# Nanobody variants against a halobacterial cupin

The target is a ChrR-like cupin domain-containing protein from Halobacteria.

Target sequence: MYKSSRDKGSSVPTIDRELFDPFGEDSGLNWEEERPGVYERVVYEDEDGQCTRFVRMEPGAEIPDRITHDFYEEVFIIEGGLIDTHLDEVFTRGMYCCRTPGMEHGPYVAPIGCLTIGHRYYD

Starting nanobody, numbered sequentially rather than by an antibody scheme: QVQLVESGGGLVQAGGSLRLSCAASGFTTVSKLMAWFRRAPGKEREFVAAIRLSRGKIYYTDSVKGRFTISRDHAKNTVSLQMNSLRPEDTAVYYCARQGLWTLSLDESGFYYWGQGTRVTVSA

Folding the sequences together gives this model.
């Protein structure tokens, strides 16, 4: 049996795939743990590092550091929510952001868990 | 599950060369840094070199610039460190590491996955 897998270094098995359940067992995708209780699932990436991914935080998970990065990033909260402990703000399902390179953000706690979809790209 | 396994360490005379290799298993994207760190006896682990294939980013600590070359073969899911003109002070355990979700830091805090290390000893 020939399984779909990453084979060319710069792509994931979702390229040119019609609508599918990205969380289903037949998606060809996996959660990668990035820190305790925080997982990433990349659904698209090109050779230049433009990327679409899900991030899942388990209930009670934390990202305790201030975050910056060198890319643009749009994020949409699908489920649950985040507490931003620097801003003392609660962000919940349906909220959105667009960060430009260098924007500091976080730290975060997800008391009830959080699922986001994000798109990162470069100029 | 991401796993990193280093190889290529050994004993070498000063002035010599070694090539370290890191075999990665699991999903490893082009957009995250892969790095080499080292720990000399009695010291904290320190950054050596890092590479990110997206946008061609390569970084070296000053003491290895011009002597070490980091490279990555994404198709084979390997990261290599070519170490030339080795000095006794390069003696250390060398670790392969992969960047975490939320940081661009080149110190230890920026990296989540680590290999077990490979020992390099450079004799005078």
């Amino acid at each position: 049996m020939y399984k779909s897998s990453r084979d060319k270094g710069s792509s994931v098995p979702t390229i040119d795939r019609e609508l599918f359940d990205p969380f289903g067992e037949d998606s060809g995708l996996n959660w990668e743990e990035e820190r305790p209780g925080v997982y990433e699932r990349v659904v698209y990436e090109d050779e230049d590092g433009q990327c679409t991914r899900f991030v899942r935080m388990e209930p009670g998970a934390e990202i305790p550091d201030r975050i910056t990065h060198d890319f643009y990033e749009e994020v949409f909260i699908i489920e649950g929510g985040l507490i931003d402990t620097h801003l003392d703000e609660v962000f919940t399902r349906g909220m959105y952001c667009c960060r430009t390179p260098g924007m500091e953000h976080g730290p975060y706690v997800a008391p009830i868990g959080c699922l986001t979809i994000g798109h990162r790209y470069y100029d | 599950q991401v796993q990193l396994v280093e190889s290529g360490g050994g004993l070498v005379q000063a002035g010599g060369s070694l090539r370290l290799s890191c075999a990665a298993s699991g999903f490893t994207t082009v957009s995250k840094l892969m790095a080499w760190f080292r720990r000399a006896p009695g010291k904290e682990r320190e950054f050596v070199a890092a590479i990110r294939l997206s946008r061609g980013k390569i970084y070296y600590t000053d003491s290895v610039k011009g002597r070490f070359t980091i490279s990555r073969d994404h198709a084979k899911n390997t990261v290599s460190l070519q170490m030339n003109s080795l000095r006794p002070e390069d003696t250390a355990v060398y670790y392969c590491a992969r960047q975490g979700l939320w940081t661009l830091s080149l110190d230890e805090s920026g990296f989540y996955y680590w290999g077990q290390g490979t020992r390099v000893t450079v004799s005078a």

All structures and outcomes here are computed predictions, with no binding measured.

## 1. Tyr112Trp

Might the Tyr112Trp variant be expected to bind the target more poorly?

Yes, far poorer binding is expected. In the starting design, the first baseline, Tyr112 of the binder's CDR3 loop lies against target Glu33, Glu34, Arg35 and Pro36. With tryptophan, the binder cannot be placed reliably, perhaps because the larger ring fits this stretch badly.

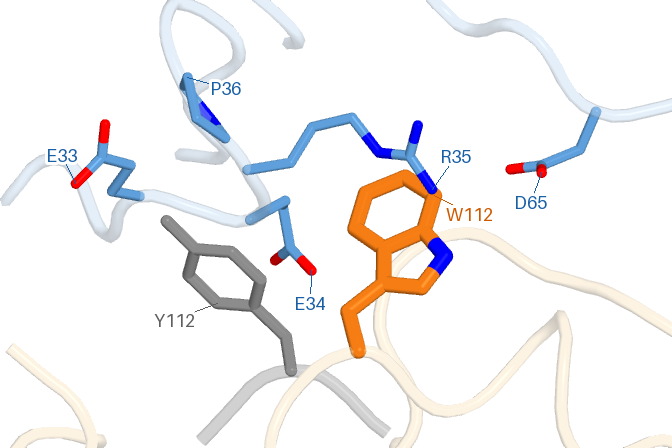
Tyr112Trp beside target Glu33 to Pro36, with the old side chain gray, the new one orange and target residues blue. Here and below, any dashes link polar atoms that lie close in one sampled model; only those that persist from model to model count as bonds in the text.

## 2. Phe27His

Does Phe27His make this binder stickier to the target?

No, it is predicted to be about equally sticky. In CDR1, Phe27 only grazes target Glu32, while histidine rests on target Val42. Binder Val2 loses contact with Glu32, and binder Ser31 loses its backbone hydrogen bond to target Glu45. Gains and losses may cancel, and the baseline stands.

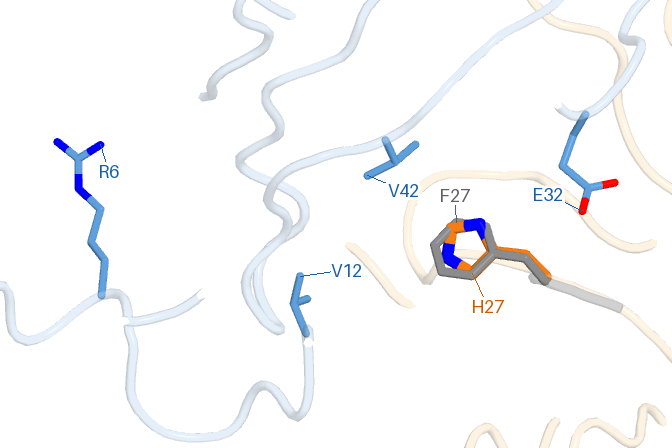
Phe27His with target Glu32 and Val42.

## 3. Gln99Thr

Suppose Gln99Thr were introduced. What would happen to binding?

It would probably weaken, so glutamine stays. Gln99 in CDR3 has no consistent target contact, and the variant's placement is uncertain, so contacts do not explain the loss.

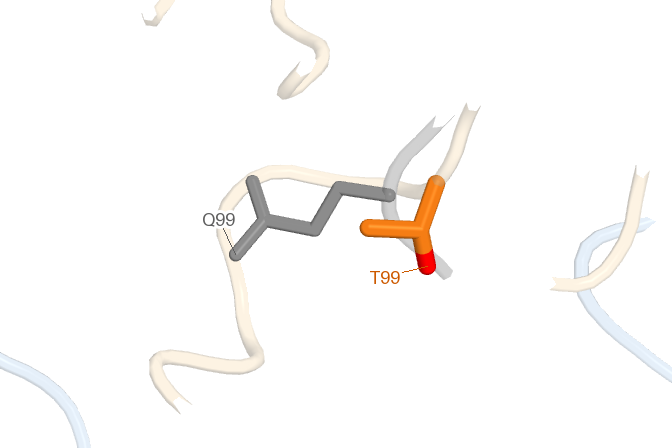
Gln99Thr, with no target residue near enough to draw.

## 4. Tyr112Thr

Might Tyr112Thr be expected to weaken binding?

Yes, much weaker binding is predicted, and no dependable binding geometry emerges. Threonine retains a hydroxyl but probably cannot cover target Glu33 to Pro36 as the tyrosine ring does.

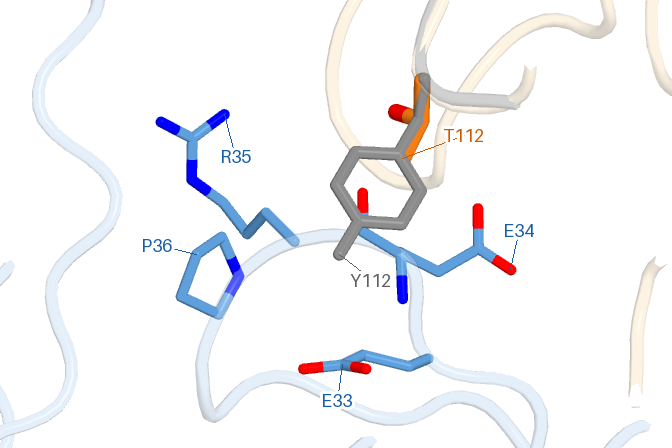
Tyr112Thr laid onto the baseline's pose, beside target Glu33 to Pro36.

## 5. Tyr112Ser

Does Tyr112Ser make the binder stickier?

No, it is modelled as far less sticky, again without a trustworthy pose. With two small polar residues and a larger aromatic all faring badly, target Glu33 to Pro36 appears to suit tyrosine's particular size and shape. Tyr112 stays.

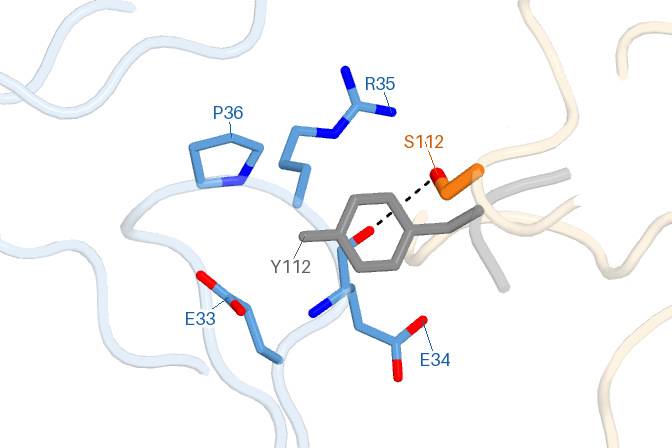
Tyr112Ser with target Glu33, Glu34, Arg35 and Pro36.

## 6. Leu104Trp

Suppose the binder carried Leu104Trp. How would binding respond?

It would likely weaken. Leu104 in CDR3 sits against target Thr68 and His69, whereas the variant has no clear docking position. The bulky indole may be hard to accommodate beside this target loop, and leucine is retained.

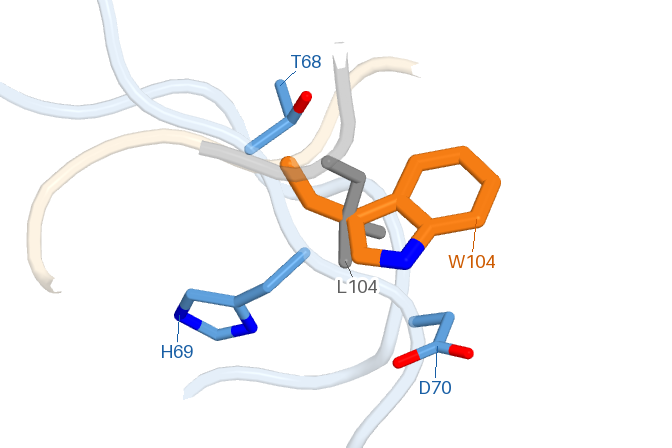
Leu104Trp with target Thr68, His69 and Asp70.

## 7. Thr29Ala

Might the Thr29Ala variant bind more poorly?

Yes, poorer binding is expected. Thr29 in CDR1 touches target Glu45, while alanine touches target Val42 instead, and binder Val30 loses contact with target Glu47. A methyl group on Val42 seems a poor exchange for a polar side chain beside Glu45. Threonine stays.

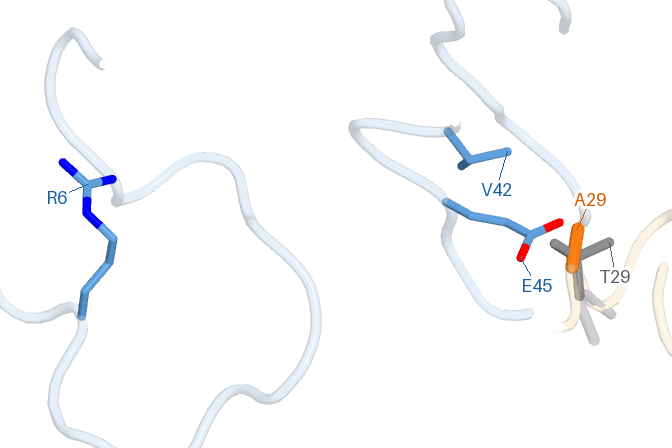
Thr29Ala with target Val42 and Glu45.

## 8. Val30Gln

Is the binder stickier with Val30Gln?

No, predicted binding is about the same. This CDR1 position keeps its backbone hydrogen bond to target Glu45 but stops packing against Glu45 and Glu47. The pose shifts: binder Thr29 leaves Glu45, while binder Thr28 meets target Asn30 and hydrogen-bonds to target Glu32, possibly compensating. The mutation is not kept.

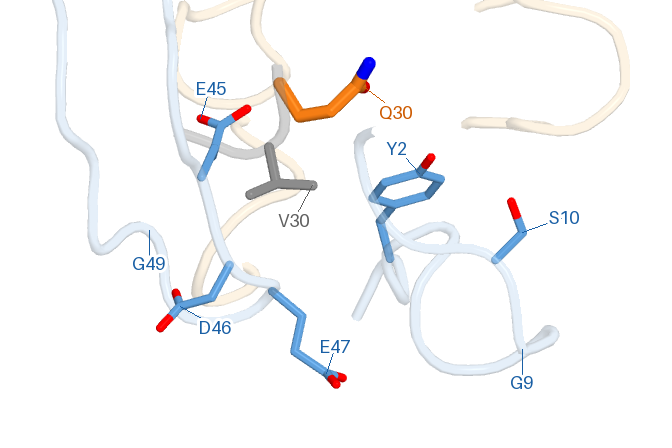
Val30Gln with target Glu45, Asp46 and Glu47.

## 9. Trp102Lys

Suppose Trp102Lys were introduced. What would binding do?

It would probably change little, leaving the baseline as it is. Trp102 in CDR3 only brushes target Ile67 and Thr68. Lysine reaches target Phe71 but brings its positive charge near target Arg120. As the binder shifts, its Thr28 engages target Asn30 and Glu32, while its Thr29 and Val30 lose their packing around target Glu45 and Glu47.

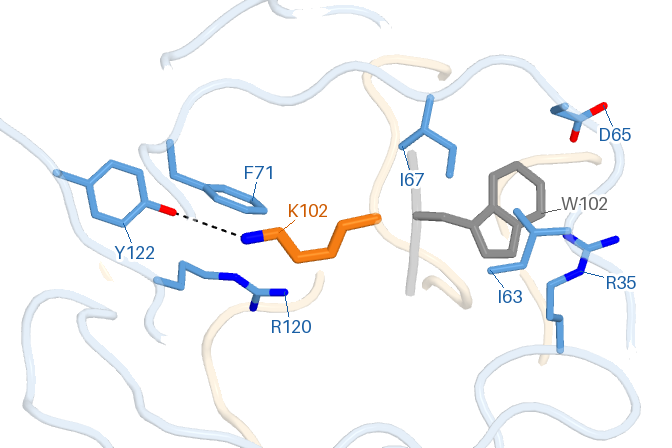
Trp102Lys with target Ile67, Phe71 and Arg120.

## 10. Gly110Trp

Might the Gly110Trp variant be expected to bind more poorly?

No; it is predicted to bind better and becomes the baseline. Gly110 in CDR3 makes no lasting contact, whereas tryptophan lies against target Asp65. The pose shifts, with binder Thr28 hydrogen-bonding to target Glu32 and binder Trp102 meeting target Asp70, while binder Thr29 and Val30 give up packing around target Glu45 and Glu47. Similar CDR1 changes bring no gain in variants 8 and 9, so the added CDR3 contact is the likelier cause.

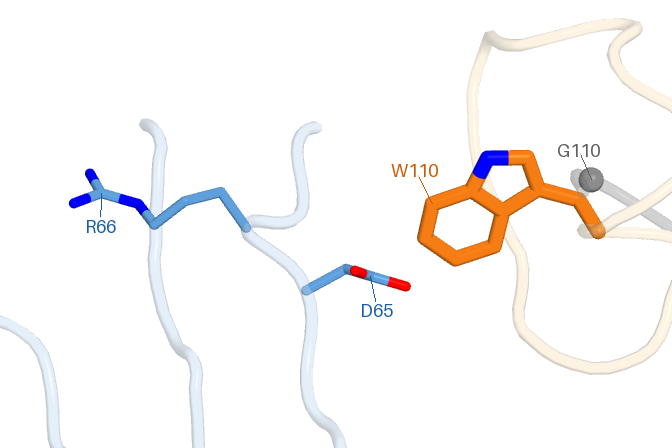
Gly110Trp with target Asp65 and Arg66.

## 11. Trp102Asp

Does Trp102Asp make this binder stickier?

Yes, it is predicted to be stickier, and the mutation joins the baseline. Trp102 now rests on target His69, Asp70 and Phe71. Aspartate still touches Phe71, makes a backbone hydrogen bond to His69, and forms salt bridges with target Arg53 and Arg120. Those charge pairs, unavailable to tryptophan or lysine, seem to outweigh repulsion from nearby target Glu34 and Glu40. Elsewhere, binder Tyr113 gains contact with target Glu32, and binder Lys32 comes near the like-charged Arg53.

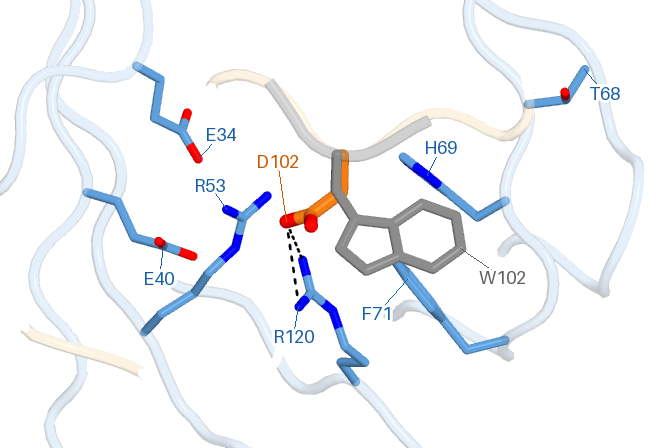
Trp102Asp with target Glu34, Glu40, Arg53, His69 and Arg120.

## 12. Thr29Ser

Suppose Thr29Ser were added. What would happen to binding?

Little change is predicted, and threonine remains. In this baseline, Thr29 touches target Val42 and hydrogen-bonds to target Glu45. Serine keeps only the hydrogen bond, and binder Ser54 gains one to the backbone of target Asp48. Taken with alanine's result, this suggests the hydroxyl matters more than the methyl.

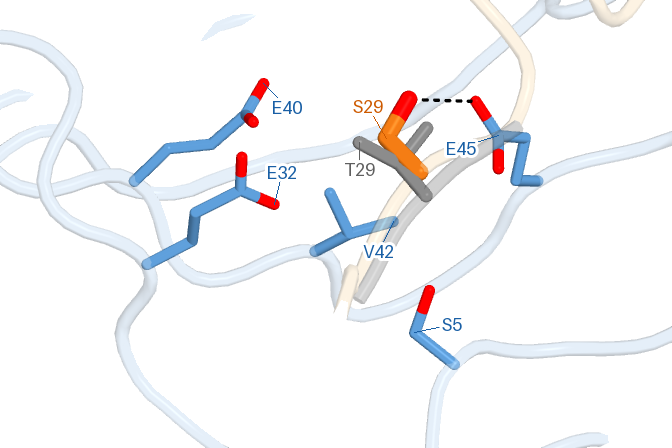
Thr29Ser with target Val42 and Glu45.

## 13. Leu101Trp

Might Leu101Trp be expected to impair binding?

No; predicted binding is similar. Leu101 in CDR3 contacts target Glu34, Arg35 and Ile63. Tryptophan trades Glu34 for target Val38, Val55 and Ile67, and binder Trp110 reaches Ile63. However, binder Thr28 loses its contact with target Asn30 and its hydrogen bonds to target Glu32, which may offset the extra hydrophobic packing. The baseline is unchanged.

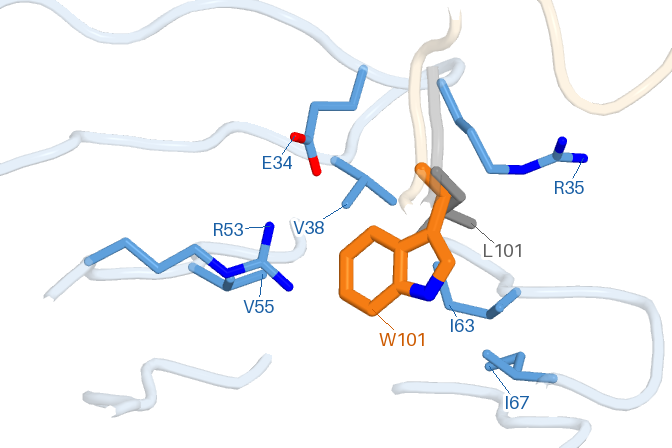
Leu101Trp with target Arg35, Val38, Val55, Ile63 and Ile67.

## 14. Lys32Arg

Does Lys32Arg give a stickier binder?

No, it is computed to be about equally sticky, so lysine stays. Both side chains form salt bridges from CDR1 to target Glu34 and Glu40, suggesting that either positive group serves. Both lie near target Arg53, and arginine also approaches target Arg120. Binder Leu101 gains target Ile67, while binder Val2 and Thr28 lose packing around target Asn30 and Glu32.

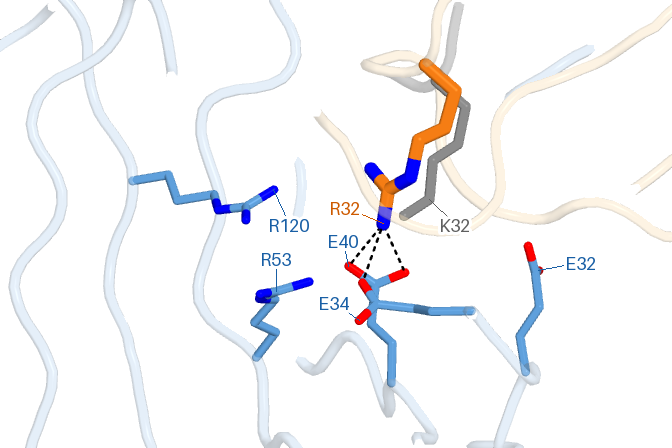
Lys32Arg with target Glu34, Glu40, Arg53 and Arg120.

## 15. Trp110Leu

Suppose Trp110Leu were introduced. How would binding fare?

It would probably hold about steady, and tryptophan is kept. Leucine also leans on target Asp65, so the advantage over glycine apparently needs no aromatic ring. Binder Thr29 gains packing against target Glu45, while binder Thr28 loses target Asn30 and its hydrogen bonds to target Glu32.

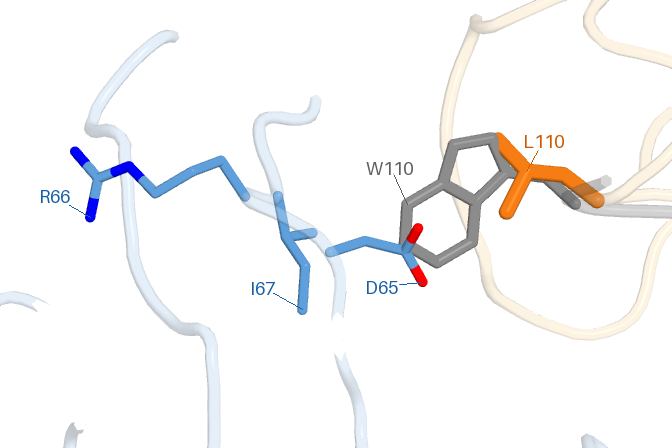
Trp110Leu with target Asp65, Arg66 and Ile67.

## 16. Tyr113Phe

Might the Tyr113Phe variant bind more poorly?

No; similar binding is expected. Tyr113 in CDR3 touches target Glu32 and hydrogen-bonds to the backbone of target Glu33. Phenylalanine, lacking the hydroxyl, simply rests against Glu33. Binder Phe27 and Thr29 gain packing with target Glu32 and Glu45 respectively, perhaps balancing that lost bond and contacts lost by binder Val2 and Thr28. Tyrosine stays.

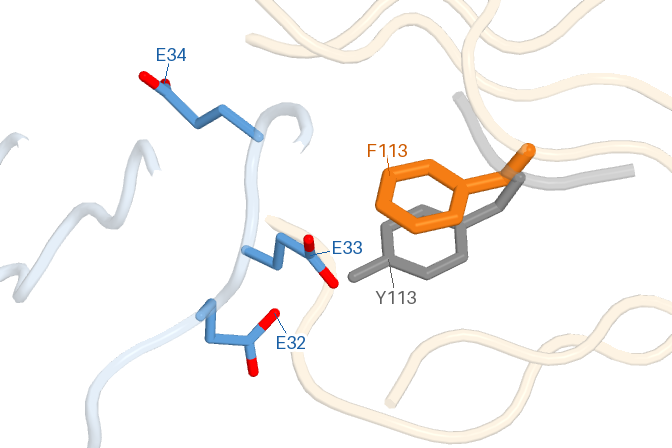
Tyr113Phe with target Glu32, Glu33 and Glu34.

## 17. Leu101Ile

Does Leu101Ile make the binder stickier?

Yes, it is predicted to be far stickier and becomes the baseline. Isoleucine keeps leucine's contacts with target Glu34, Arg35 and Ile63 and adds Ile67, while binder Trp110 also reaches Ile63. The backbone hydrogen bond to target Glu45 passes from binder Val30 to Ser31. Ser31 loses its bond to target Arg120, and binder Asp102 leaves target Phe71.

Branching nearer the backbone may let isoleucine fit this hydrophobic patch without costing binder Thr28 its bonds, as tryptophan does. These modest changes only partly explain so large a gain.

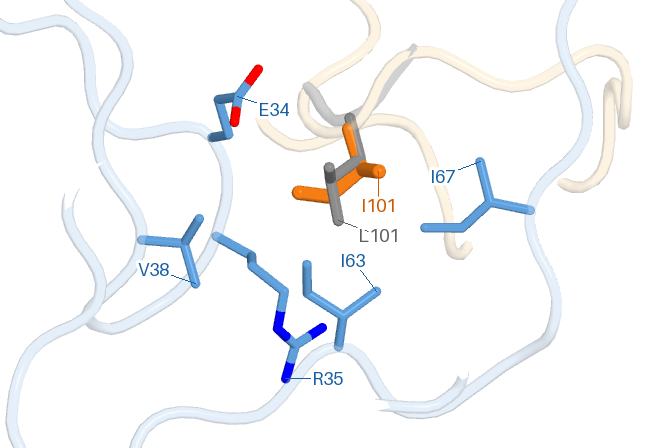
Leu101Ile with target Glu34, Arg35, Ile63 and Ile67.

## 18. Thr29Ser

Suppose Thr29Ser were introduced into this baseline. What would happen to binding?

Probably little change at all, so threonine stays. Serine again gives up target Val42 and keeps the hydrogen bond to target Glu45, while binder Val30 regains its backbone bond to that glutamate.

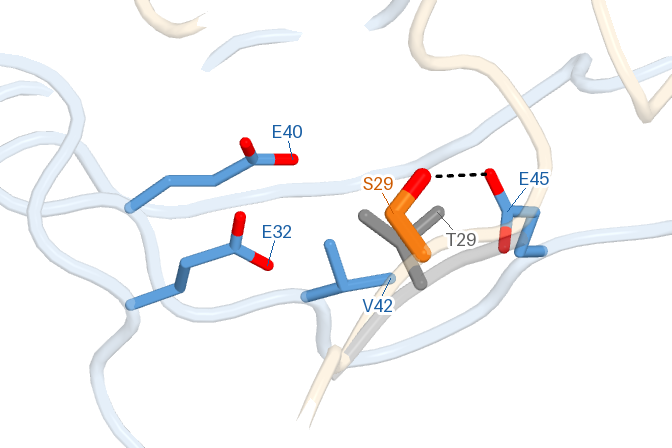
Thr29Ser with target Glu32, Glu40, Val42 and Glu45.

## What does this target want from a binder?

The best design is Leu101Ile+Trp102Asp+Gly110Trp, predicted to bind far better than the start, with a confidently modelled interface.

Final sequence: QVQLVESGGGLVQAGGSLRLSCAASGFTTVSKLMAWFRRAPGKEREFVAAIRLSRGKIYYTDSVKGRFTISRDHAKNTVSLQMNSLRPEDTAVYYCARQGIDTLSLDESWFYYWGQGTRVTVSA

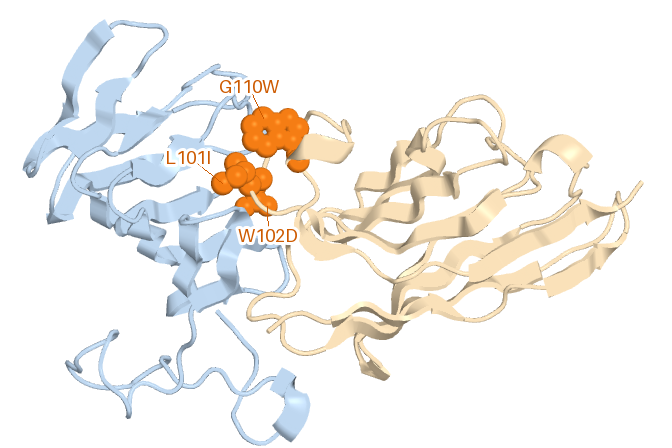
The final complex, with the target pale blue, the binder pale orange and the side chains of Leu101Ile+Trp102Asp+Gly110Trp as orange spheres.

In CDR3, the predictions favor isoleucine at 101 against target Ile63 and Ile67, and aspartate at 102 to pair with target Arg53 and Arg120 on an otherwise largely acidic surface. They also favor a substantial side chain at 110, tryptophan or leucine, against target Asp65, and tyrosine at 112 along target Glu33 to Pro36.

In CDR1, they favor a small hydroxyl-bearing residue at 29 for target Glu45, and accept lysine or arginine at 32 for target Glu34 and Glu40. Binder Thr28 and Arg98 hold target Glu32 in the model, though neither is varied here.

The changes to avoid are tryptophan, threonine or serine at binder position 112 above all, then tryptophan at 104, threonine at 99 and alanine at 29. Bulk alone is an unreliable guide: at 101 and 102, the predictions prefer a smaller side chain of suitable shape or charge to tryptophan.